# Antibody variants against dethiobiotin synthetase

The surface this antibody covers on dethiobiotin synthetase from Cyanophyceae has two textures. Proline-rich loops lie mostly under the heavy chain, beside a helix bearing charged side chains. A largely nonpolar helical patch lies under the light chain. Every structure here was modelled, and every binding outcome is a prediction from those models rather than a measurement.

Target sequence: MNYDTARKVLIDQAITNLDNPDALLTRMQQGKPPVPGQITSILLALKVAFEALKEATTLDRELTYALYLLSLRTQQLFAIGRKNGIDWPPLFKEDLLRISAACESIFSGTWQNS

Starting antibody Fv: VH: QVQLQQSGPRLVRPSQTLSLTCAISGDSVSSSSSAWSWIRQSPSRGLEWLGRTVYYQEWWDDYAVSVKSRITVNPDTSRNQFTLQLNSVTPEDTALYYCARSPIESFVINEYFDYWGQGTLVTVSS VL: QSALTQPASVSGSPGQSITISCTGTSSDVGGLDLVSWYQQHPDKAPKVLLYEATKRASGVSSRFSGSKSGNTASLTISGLQAEDQADYHCSSVQLDLSIVFGGGTKLTVL

Predicted complex (target, then binder):
Amino acid sequence: MNYDTARKVLIDQAITNLDNPDALLTRMQQGKPPVPGQITSILLALKVAFEALKEATTLDRELTYALYLLSLRTQQLFAIGRKNGIDWPPLFKEDLLRISAACESIFSGTWQNS
Amino acid sequence: QVQLQQSGPRLVRPSQTLSLTCAISGDSVSSSSSAWSWIRQSPSRGLEWLGRTVYYQEWWDDYAVSVKSRITVNPDTSRNQFTLQLNSVTPEDTALYYCARSPIESFVINEYFDYWGQGTLVTVSS
Amino acid sequence: QSALTQPASVSGSPGQSITISCTGTSSDVGGLDLVSWYQQHPDKAPKVLLYEATKRASGVSSRFSGSKSGNTASLTISGLQAEDQADYHCSSVQLDLSIVFGGGTKLTVL
């Protein structure tokens, strides 16, 4: 799997539009749990992006926005949903923490274990 | 203890549809802790994953790109089984076909196959 | 489907340790965190040995161990026994959640 494919996966999961009704951010905005395997796909894409970018000094804006949404906005949506009575699946918070750590790894250039 | 028992025809003519059935005992095809796959094995291509079905609130399917236009994996909850349907077969589809289970933890699919059916050798020839 | 490369054959004597490699392309590095290993005796279905590169499946002897470095995963069999003679397969999970298998390695116990 190459960087261009991983980048597209990350953007498609983070940035909502009508063509991606099952994107992670879209589902969380609707109070729905992830699709089976969705977290695996995102974590693999983040690892590929990290390996491609760890020596880079710049990140493209669209990817950077996707990383912000995946790392921070998902945490906000989780908290809002719980406050509003959404019964998120067990271990979903841990999955979001793994995603956040992987995003941090891309920004820092050093792989962060979560 | 999970067991997978396969059934179906062993000879299929080119252009026809290959259909195989995998009956499950010791687990449920609709368990949200299990995913159900078909895998085939041939001397020229080795092991080749074909597709999976999994139930979580609704049915979700994934298929290998090489067969995506021709394949369907169908669960049957009333009989606790799942089927492979592969349309428009050619001699290149001749293989030993397996059904297999993989466990699911949360929404991370660590796809490894802990239970396999006995295998069905399907020959595609005229 | 991206290929995982395994040696076609390996051999060892009883009591020795052997290692079987599974190498992806440089673009497969992330997928090697989710490598699984299978043992297959003649005319039998594969049996899972390891998953997530290093974890042993239930009931699998501690003689089987796994590791990963870069784009290569490895299966090590210590204390080689006659019944270890079999085919060994690696597999990895891809971004689209498809599974790819290596070409297999025939282990001969001399």

Residues are numbered sequentially along each chain, not by an antibody scheme. Each variant was built on the running best, initially the starting design, and compared with it.

Variant 1. Predicted binding by the heavy-chain Ile109 to Ser variant trailed that of the running best. This CDR-H3 isoleucine had rested against target Pro36 and Gly37, with a backbone hydrogen bond to Thr40. The serine could not be placed reliably, but a small polar group probably replaced little of that nonpolar contact. Isoleucine stayed.

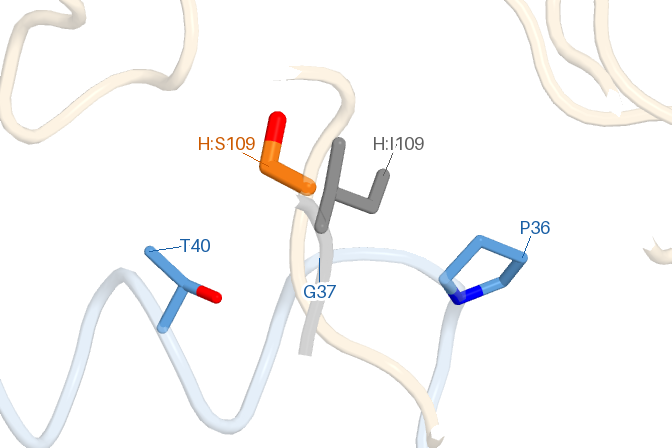
Heavy-chain Ile109 to Ser near target Pro36, Gly37 and Thr40, with the old side chain gray, the new one orange and target residues blue. The close-ups each come from a single predicted structure, whose polar contacts are dashed; some don't hold up in repeat predictions, and the text doesn't count them.

Variant 2. After heavy-chain Gln57 to Tyr, heavy-chain Phe107 to Trp and light-chain Leu95 to Trp, the antibody was expected to bind more loosely. Gln57 had touched target Pro33, Phe107 had met target Pro34 and Pro89, and Leu95 had lain across the helical patch. The new arrangement was uncertain. Added bulk may have caused crowding, though no single substitution could be blamed, and none was kept.

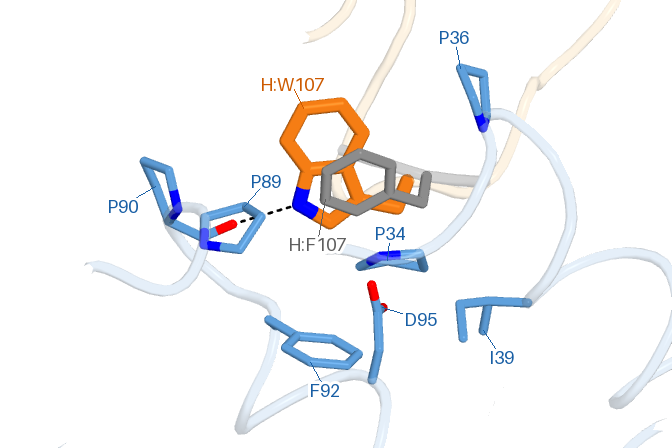
Heavy-chain Phe107 to Trp among target residues including Pro34, Pro36 and Pro89.

Variant 3. What heavy-chain Val108 to Arg did to predicted binding was strengthen it greatly. Like valine, the CDR-H3 arginine touched target Ile39, but it also formed a salt bridge with Asp95. That pairing apparently outweighed the like charge of target Arg98 nearby, as well as a new approach of light-chain Lys68 to target Lys47. This became the running best.

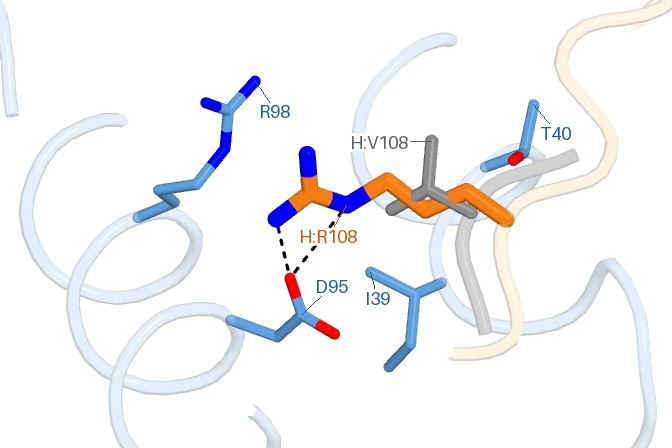
Heavy-chain Val108 to Arg with target Ile39, Thr40, Asp95 and Arg98.

Variant 4. Modelled binding by the heavy-chain Trp60 to Asn variant fell far behind that of the running best. The CDR-H2 tryptophan had spanned target Asp22, Val35 and Pro36, whereas asparagine reached only Pro36. The broad ring seemed to supply coverage that a short amide could not, and it was retained.

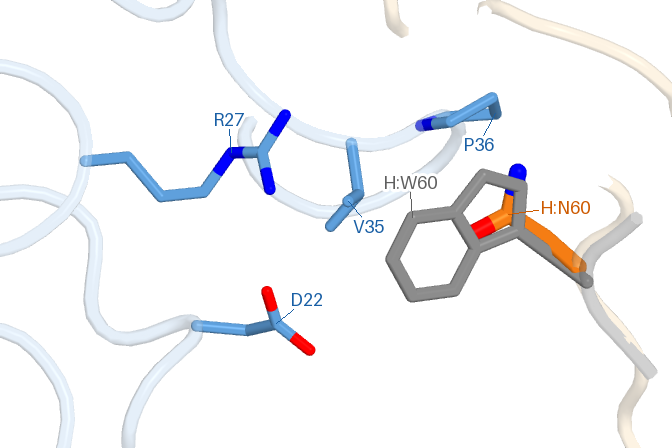
Heavy-chain Trp60 to Asn beside target Asp22, Arg27, Val35 and Pro36.

Variant 5. After heavy-chain Phe107 to Leu, the antibody was predicted to bind tighter. Leucine preserved the contacts with target Pro34 and Pro89 and the backbone-to-backbone hydrogen bond with Gly37, while trading Pro33 for Pro36. A branched aliphatic side chain may fit among these prolines better than a flat ring. Leucine was carried forward.

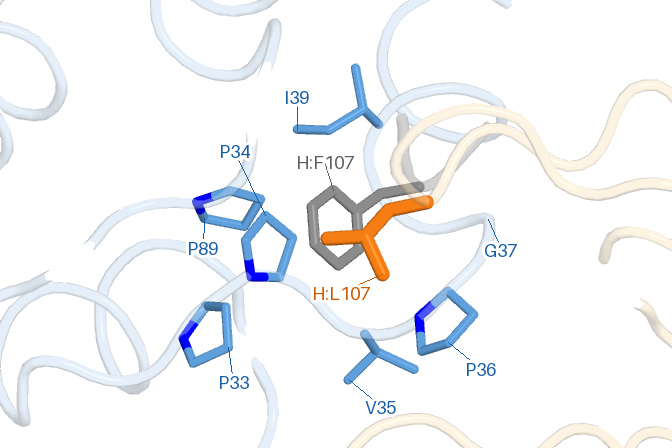
Heavy-chain Phe107 to Leu among target Pro33, Pro34, Pro36, Gly37 and Pro89.

Variant 6. The computed effect of light-chain Leu97 to Thr was to weaken binding. This CDR-L3 leucine had contacted target Gly37, Thr40 and Ser41. The shorter, more polar threonine no longer reached Thr40, which plausibly accounted for the loss. Leucine stayed.

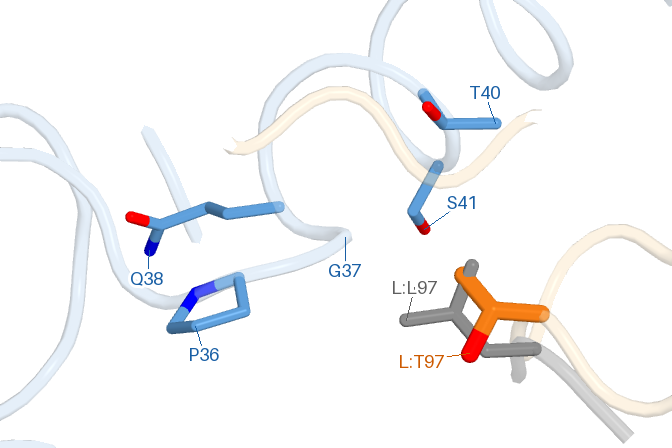
Light-chain Leu97 to Thr near target Gly37, Thr40 and Ser41.

Variant 7. Predicted binding by the heavy-chain Tyr56 to Ile variant trailed that of the running best by a wide margin. The CDR-H2 tyrosine had leaned on target Pro33 and Pro36, and the model gave no dependable position for isoleucine. Aromatic rings often pair well with prolines, so losing the ring may have mattered. The substitution was dropped.

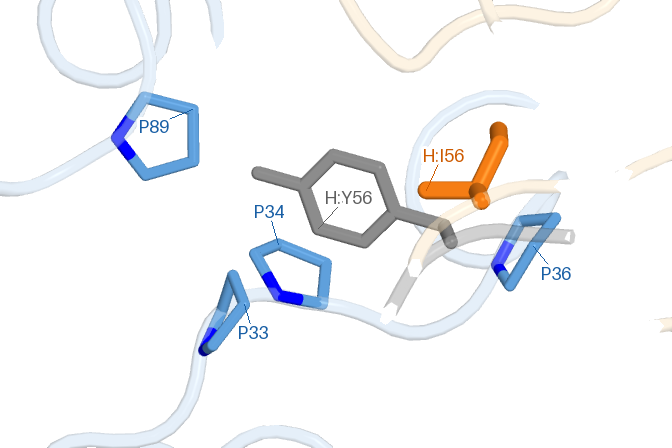
Heavy-chain Tyr56 to Ile with target Pro33, Pro34, Pro36 and Pro89.

Variant 8. After heavy-chain Val54 to Ile, light-chain Ser27 to Gly and light-chain Leu95 to Ile, tighter binding was expected. Heavy-chain position 54 still touched target Pro36, and light-chain position 27 only grazed the target either way. Light-chain Ile95 gave up target Thr5 but added Val9 and Val48, keeping its backbone hydrogen bond to Ser41. It may have suited the nonpolar patch better, but the three substitutions were not separated. All entered the running best.

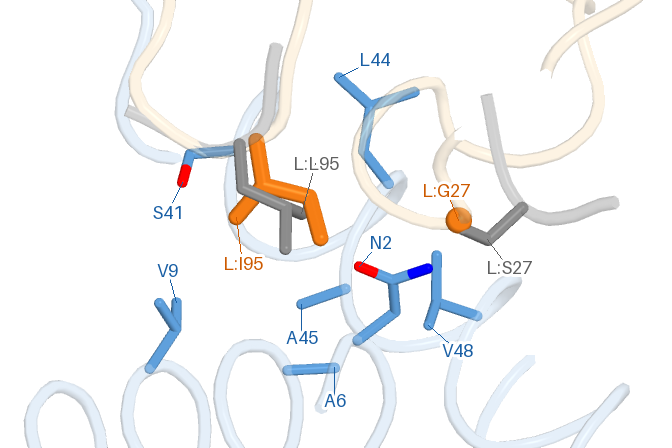
Light-chain Leu95 to Ile and Ser27 to Gly near target Asn2, Ala6, Val9, Leu44 and Val48.

Variant 9. Heavy-chain Glu111 to Gly was predicted to strengthen binding. Neither residue made lasting contact with the target. Elsewhere, heavy-chain Arg108 picked up target Leu91 and light-chain Gln94 picked up target Met1, while heavy-chain Ile109 left target Pro36. Glycine may have let CDR-H3 settle differently, although the contacts offered no direct explanation. It was kept.

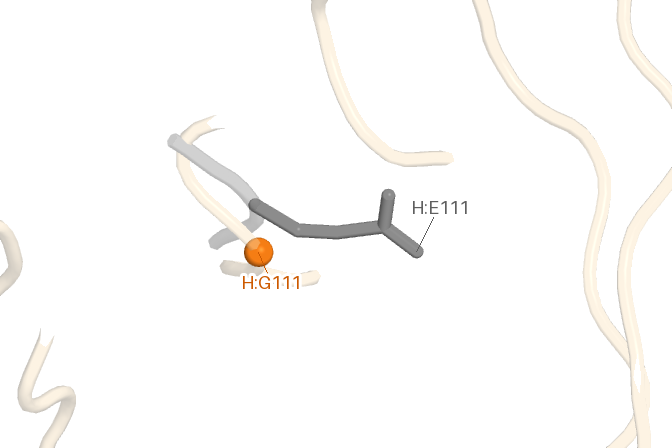
Heavy-chain Glu111 to Gly, with no target residue close enough to draw.

Variant 10. Computed binding by the light-chain Val93 to Lys variant fell well short of the running best, a large loss. Valine had touched target Leu44, while lysine met Thr40 instead. Light-chain Leu34 also lost target Leu44, and heavy-chain Ile109 lost its hydrogen bond to target Thr40. The long, charged side chain probably disturbed this nonpolar junction more than new CDR-L1 contacts could offset. Valine stayed.

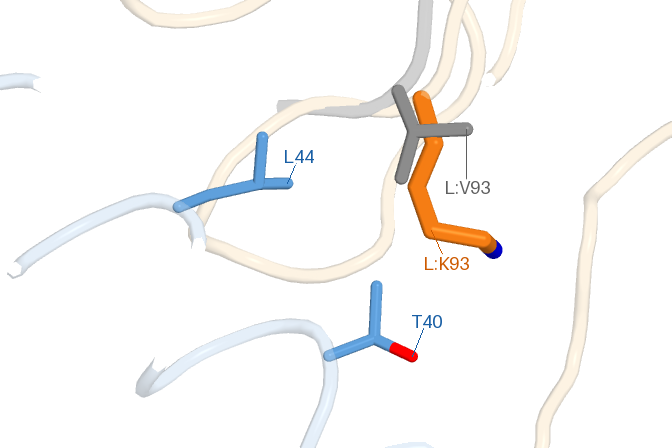
Light-chain Val93 to Lys beside target Thr40 and Leu44.

Variant 11. After light-chain Asp96 to Asn, the antibody was expected to bind much as before. Neither side chain engaged the target consistently, so removing the charge presumably changed little at the interface. The running best kept its aspartate.

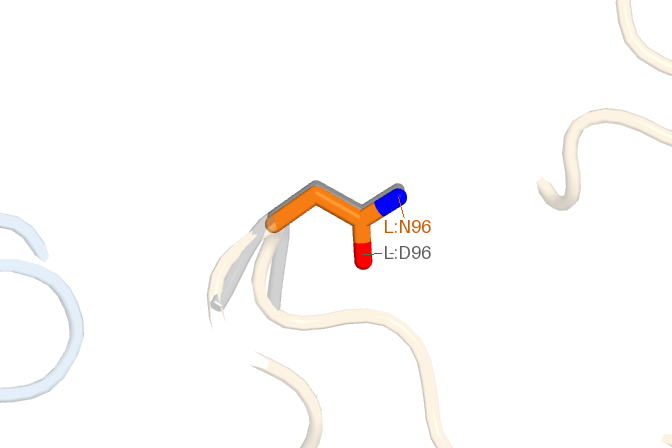
Light-chain Asp96 to Asn, with no target residue within drawing range.

Variant 12. Together, heavy-chain Tyr56 to Trp, heavy-chain Leu107 to Lys and light-chain Asp28 to Tyr weakened predicted binding sharply. Trp56 held target Pro36 but lost Pro33. Lys107 kept the backbone bond to target Gly37 but none of leucine's proline contacts. Tyr28 lacked aspartate's hydrogen bond to the backbone of target Met1. Any of these losses could have contributed, and the set was discarded.

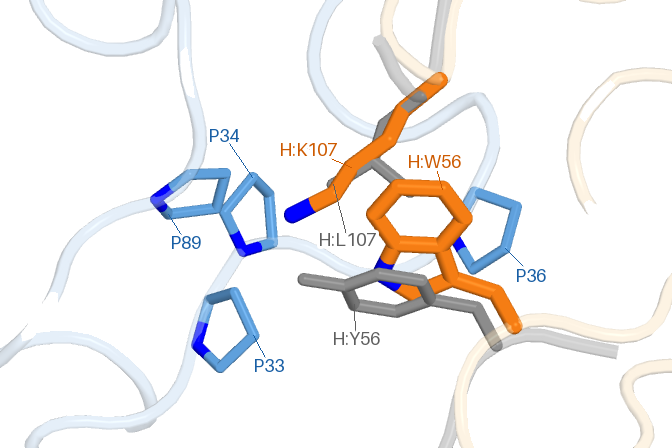
Heavy-chain Leu107 to Lys and Tyr56 to Trp with target Pro33, Pro34, Pro36 and Pro89.

Variant 13. Modelled binding by the heavy-chain Leu107 to Gly variant lagged behind that of the running best. The backbone bond to target Gly37 survived, but this position's contacts with Pro34, Pro36 and Pro89 vanished. That suggested the side chain mattered in its own right, even with heavy-chain Ser106 gaining a hydrogen bond to the backbone of target Leu91. Leucine remained.

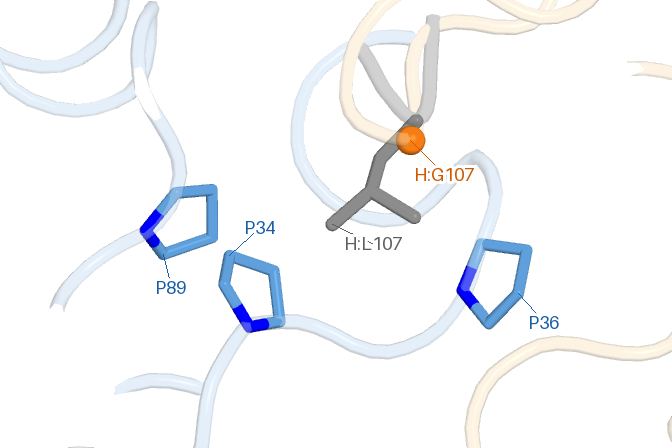
Heavy-chain Leu107 to Gly among target Pro34, Pro36 and Pro89.

Variant 14. After light-chain Gly30 to Ala, the antibody was predicted to bind about as before. The CDR-L1 glycine had only brushed target Leu44 and Val48, while alanine sat against Leu44 and Lys47. Heavy-chain Trp60 also reached target Arg27. These additions apparently counted for little, and alanine was not adopted.

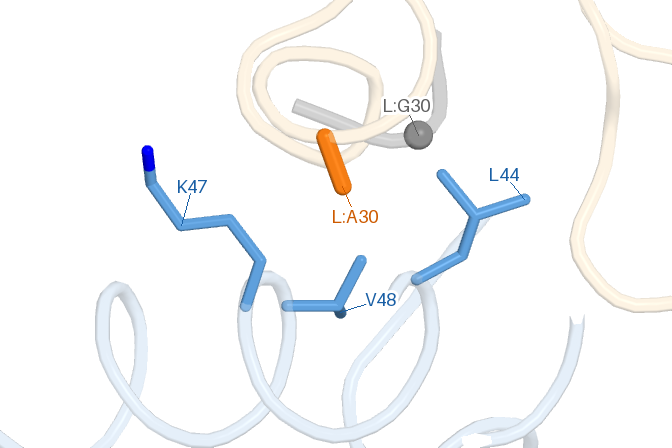
Light-chain Gly30 to Ala near target Leu44, Lys47 and Val48.

Variant 15. What heavy-chain Ser106 to Met, heavy-chain Leu107 to Asn and light-chain Gly31 to Tyr did to computed binding was weaken it. Met106 added target Pro90, and Tyr31 reached target Lys47 and Val48. However, Asn107 shed leucine's proline contacts, and heavy-chain Arg108 lost target Leu91. The pattern at position 107 echoed the glycine variant, though its share of the effect was not isolated. None was kept.

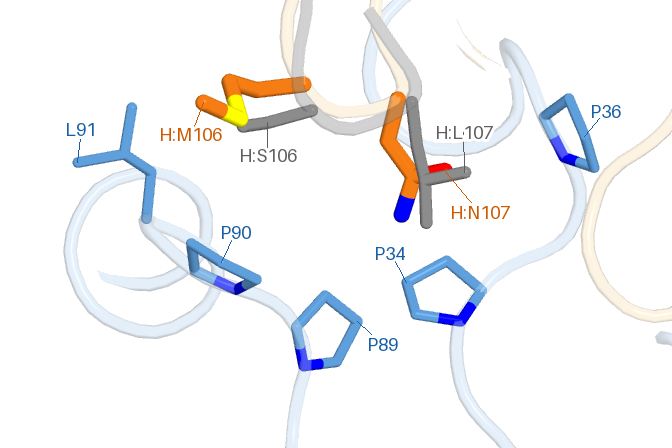
Heavy-chain Leu107 to Asn and Ser106 to Met with target Pro34, Pro36, Pro89, Pro90 and Leu91.

Variant 16. Predicted binding by the light-chain Leu97 to Tyr variant trailed that of the running best. Tyrosine exchanged target Thr40 for Gln38. Although some contacts formed elsewhere, heavy-chain Tyr56 lost target Pro36, heavy-chain Ile109 lost its bond to target Thr40, and light-chain Leu34 lost target Leu44. The ring may have been too bulky where threonine had been too short. Leucine stayed.

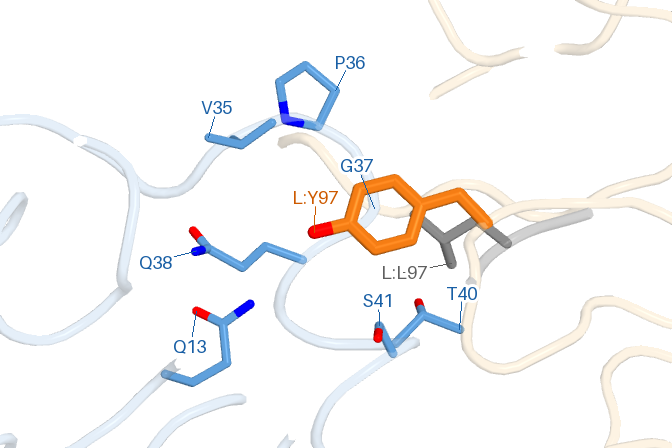
Light-chain Leu97 to Tyr beside target Gly37, Gln38, Thr40 and Ser41.

Variant 17. After heavy-chain Ser106 to Phe, modelled binding was essentially unchanged. Phenylalanine touched target Pro90 as well as Leu91, which serine had already contacted, but heavy-chain Arg108 slipped off that target leucine. Gain and loss may have cancelled, and serine was retained.

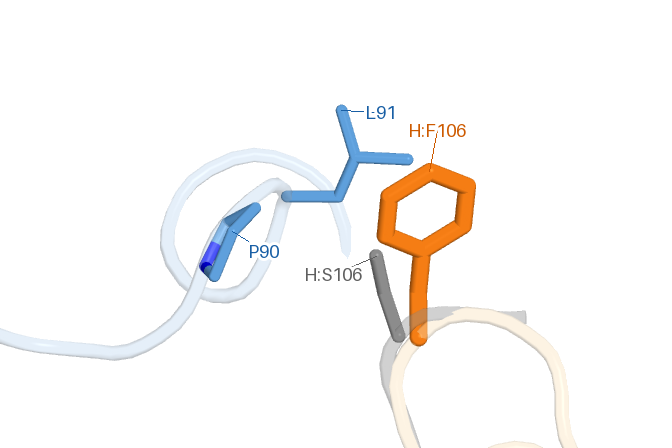
Heavy-chain Ser106 to Phe next to target Pro90 and Leu91.

The overall best was variant 9, with a confidently modelled interface and far stronger predicted binding than the start. It carried heavy-chain Val54 to Ile, Phe107 to Leu, Val108 to Arg and Glu111 to Gly, plus light-chain Ser27 to Gly and Leu95 to Ile.

Final antibody Fv: VH: QVQLQQSGPRLVRPSQTLSLTCAISGDSVSSSSSAWSWIRQSPSRGLEWLGRTIYYQEWWDDYAVSVKSRITVNPDTSRNQFTLQLNSVTPEDTALYYCARSPIESLRINGYFDYWGQGTLVTVSS VL: QSALTQPASVSGSPGQSITISCTGTSGDVGGLDLVSWYQQHPDKAPKVLLYEATKRASGVSSRFSGSKSGNTASLTISGLQAEDQADYHCSSVQIDLSIVFGGGTKLTVL

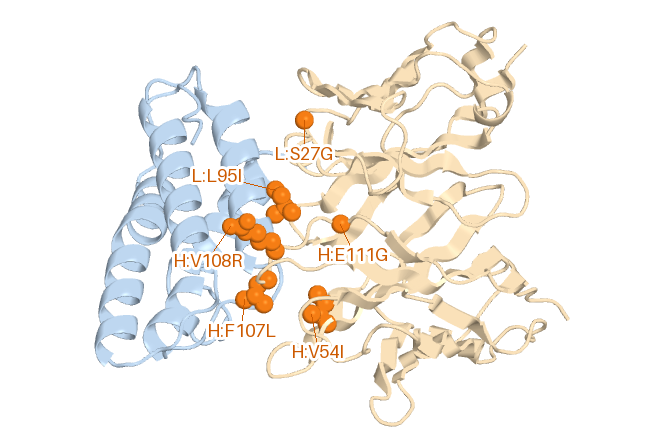
The whole final complex, with the target pale blue, the antibody pale orange and side chains that differ from the start as orange spheres.

Against this target, the predictions favored well-fitted nonpolar cover for the proline-rich loops: the rings of heavy-chain Tyr56 and Trp60, and the branched side chains of heavy-chain Leu107 and Ile109. Next door they favored a long, positive side chain, heavy-chain Arg108, which paired with target Glu94 and Asp95 in the final model. On the helical patch around target Leu44, they favored medium-sized aliphatic residues, light-chain Val93, Ile95 and Leu97, although Ile95 was tested only alongside other substitutions. Hydrogen bonds from the antibody backbone to target Gly37, Thr40 and Ser41 accompanied this packing, and glycine was preferred to glutamate at heavy-chain position 111, away from direct contact.

The predictions argued against shrinking the proline-facing side chains to small or polar ones, putting lysine at light-chain position 93, or replacing light-chain Leu97 with a shorter polar residue or a bulky ring. Extra contact at heavy-chain position 106 or light-chain position 30 was tolerated but brought no predicted gain.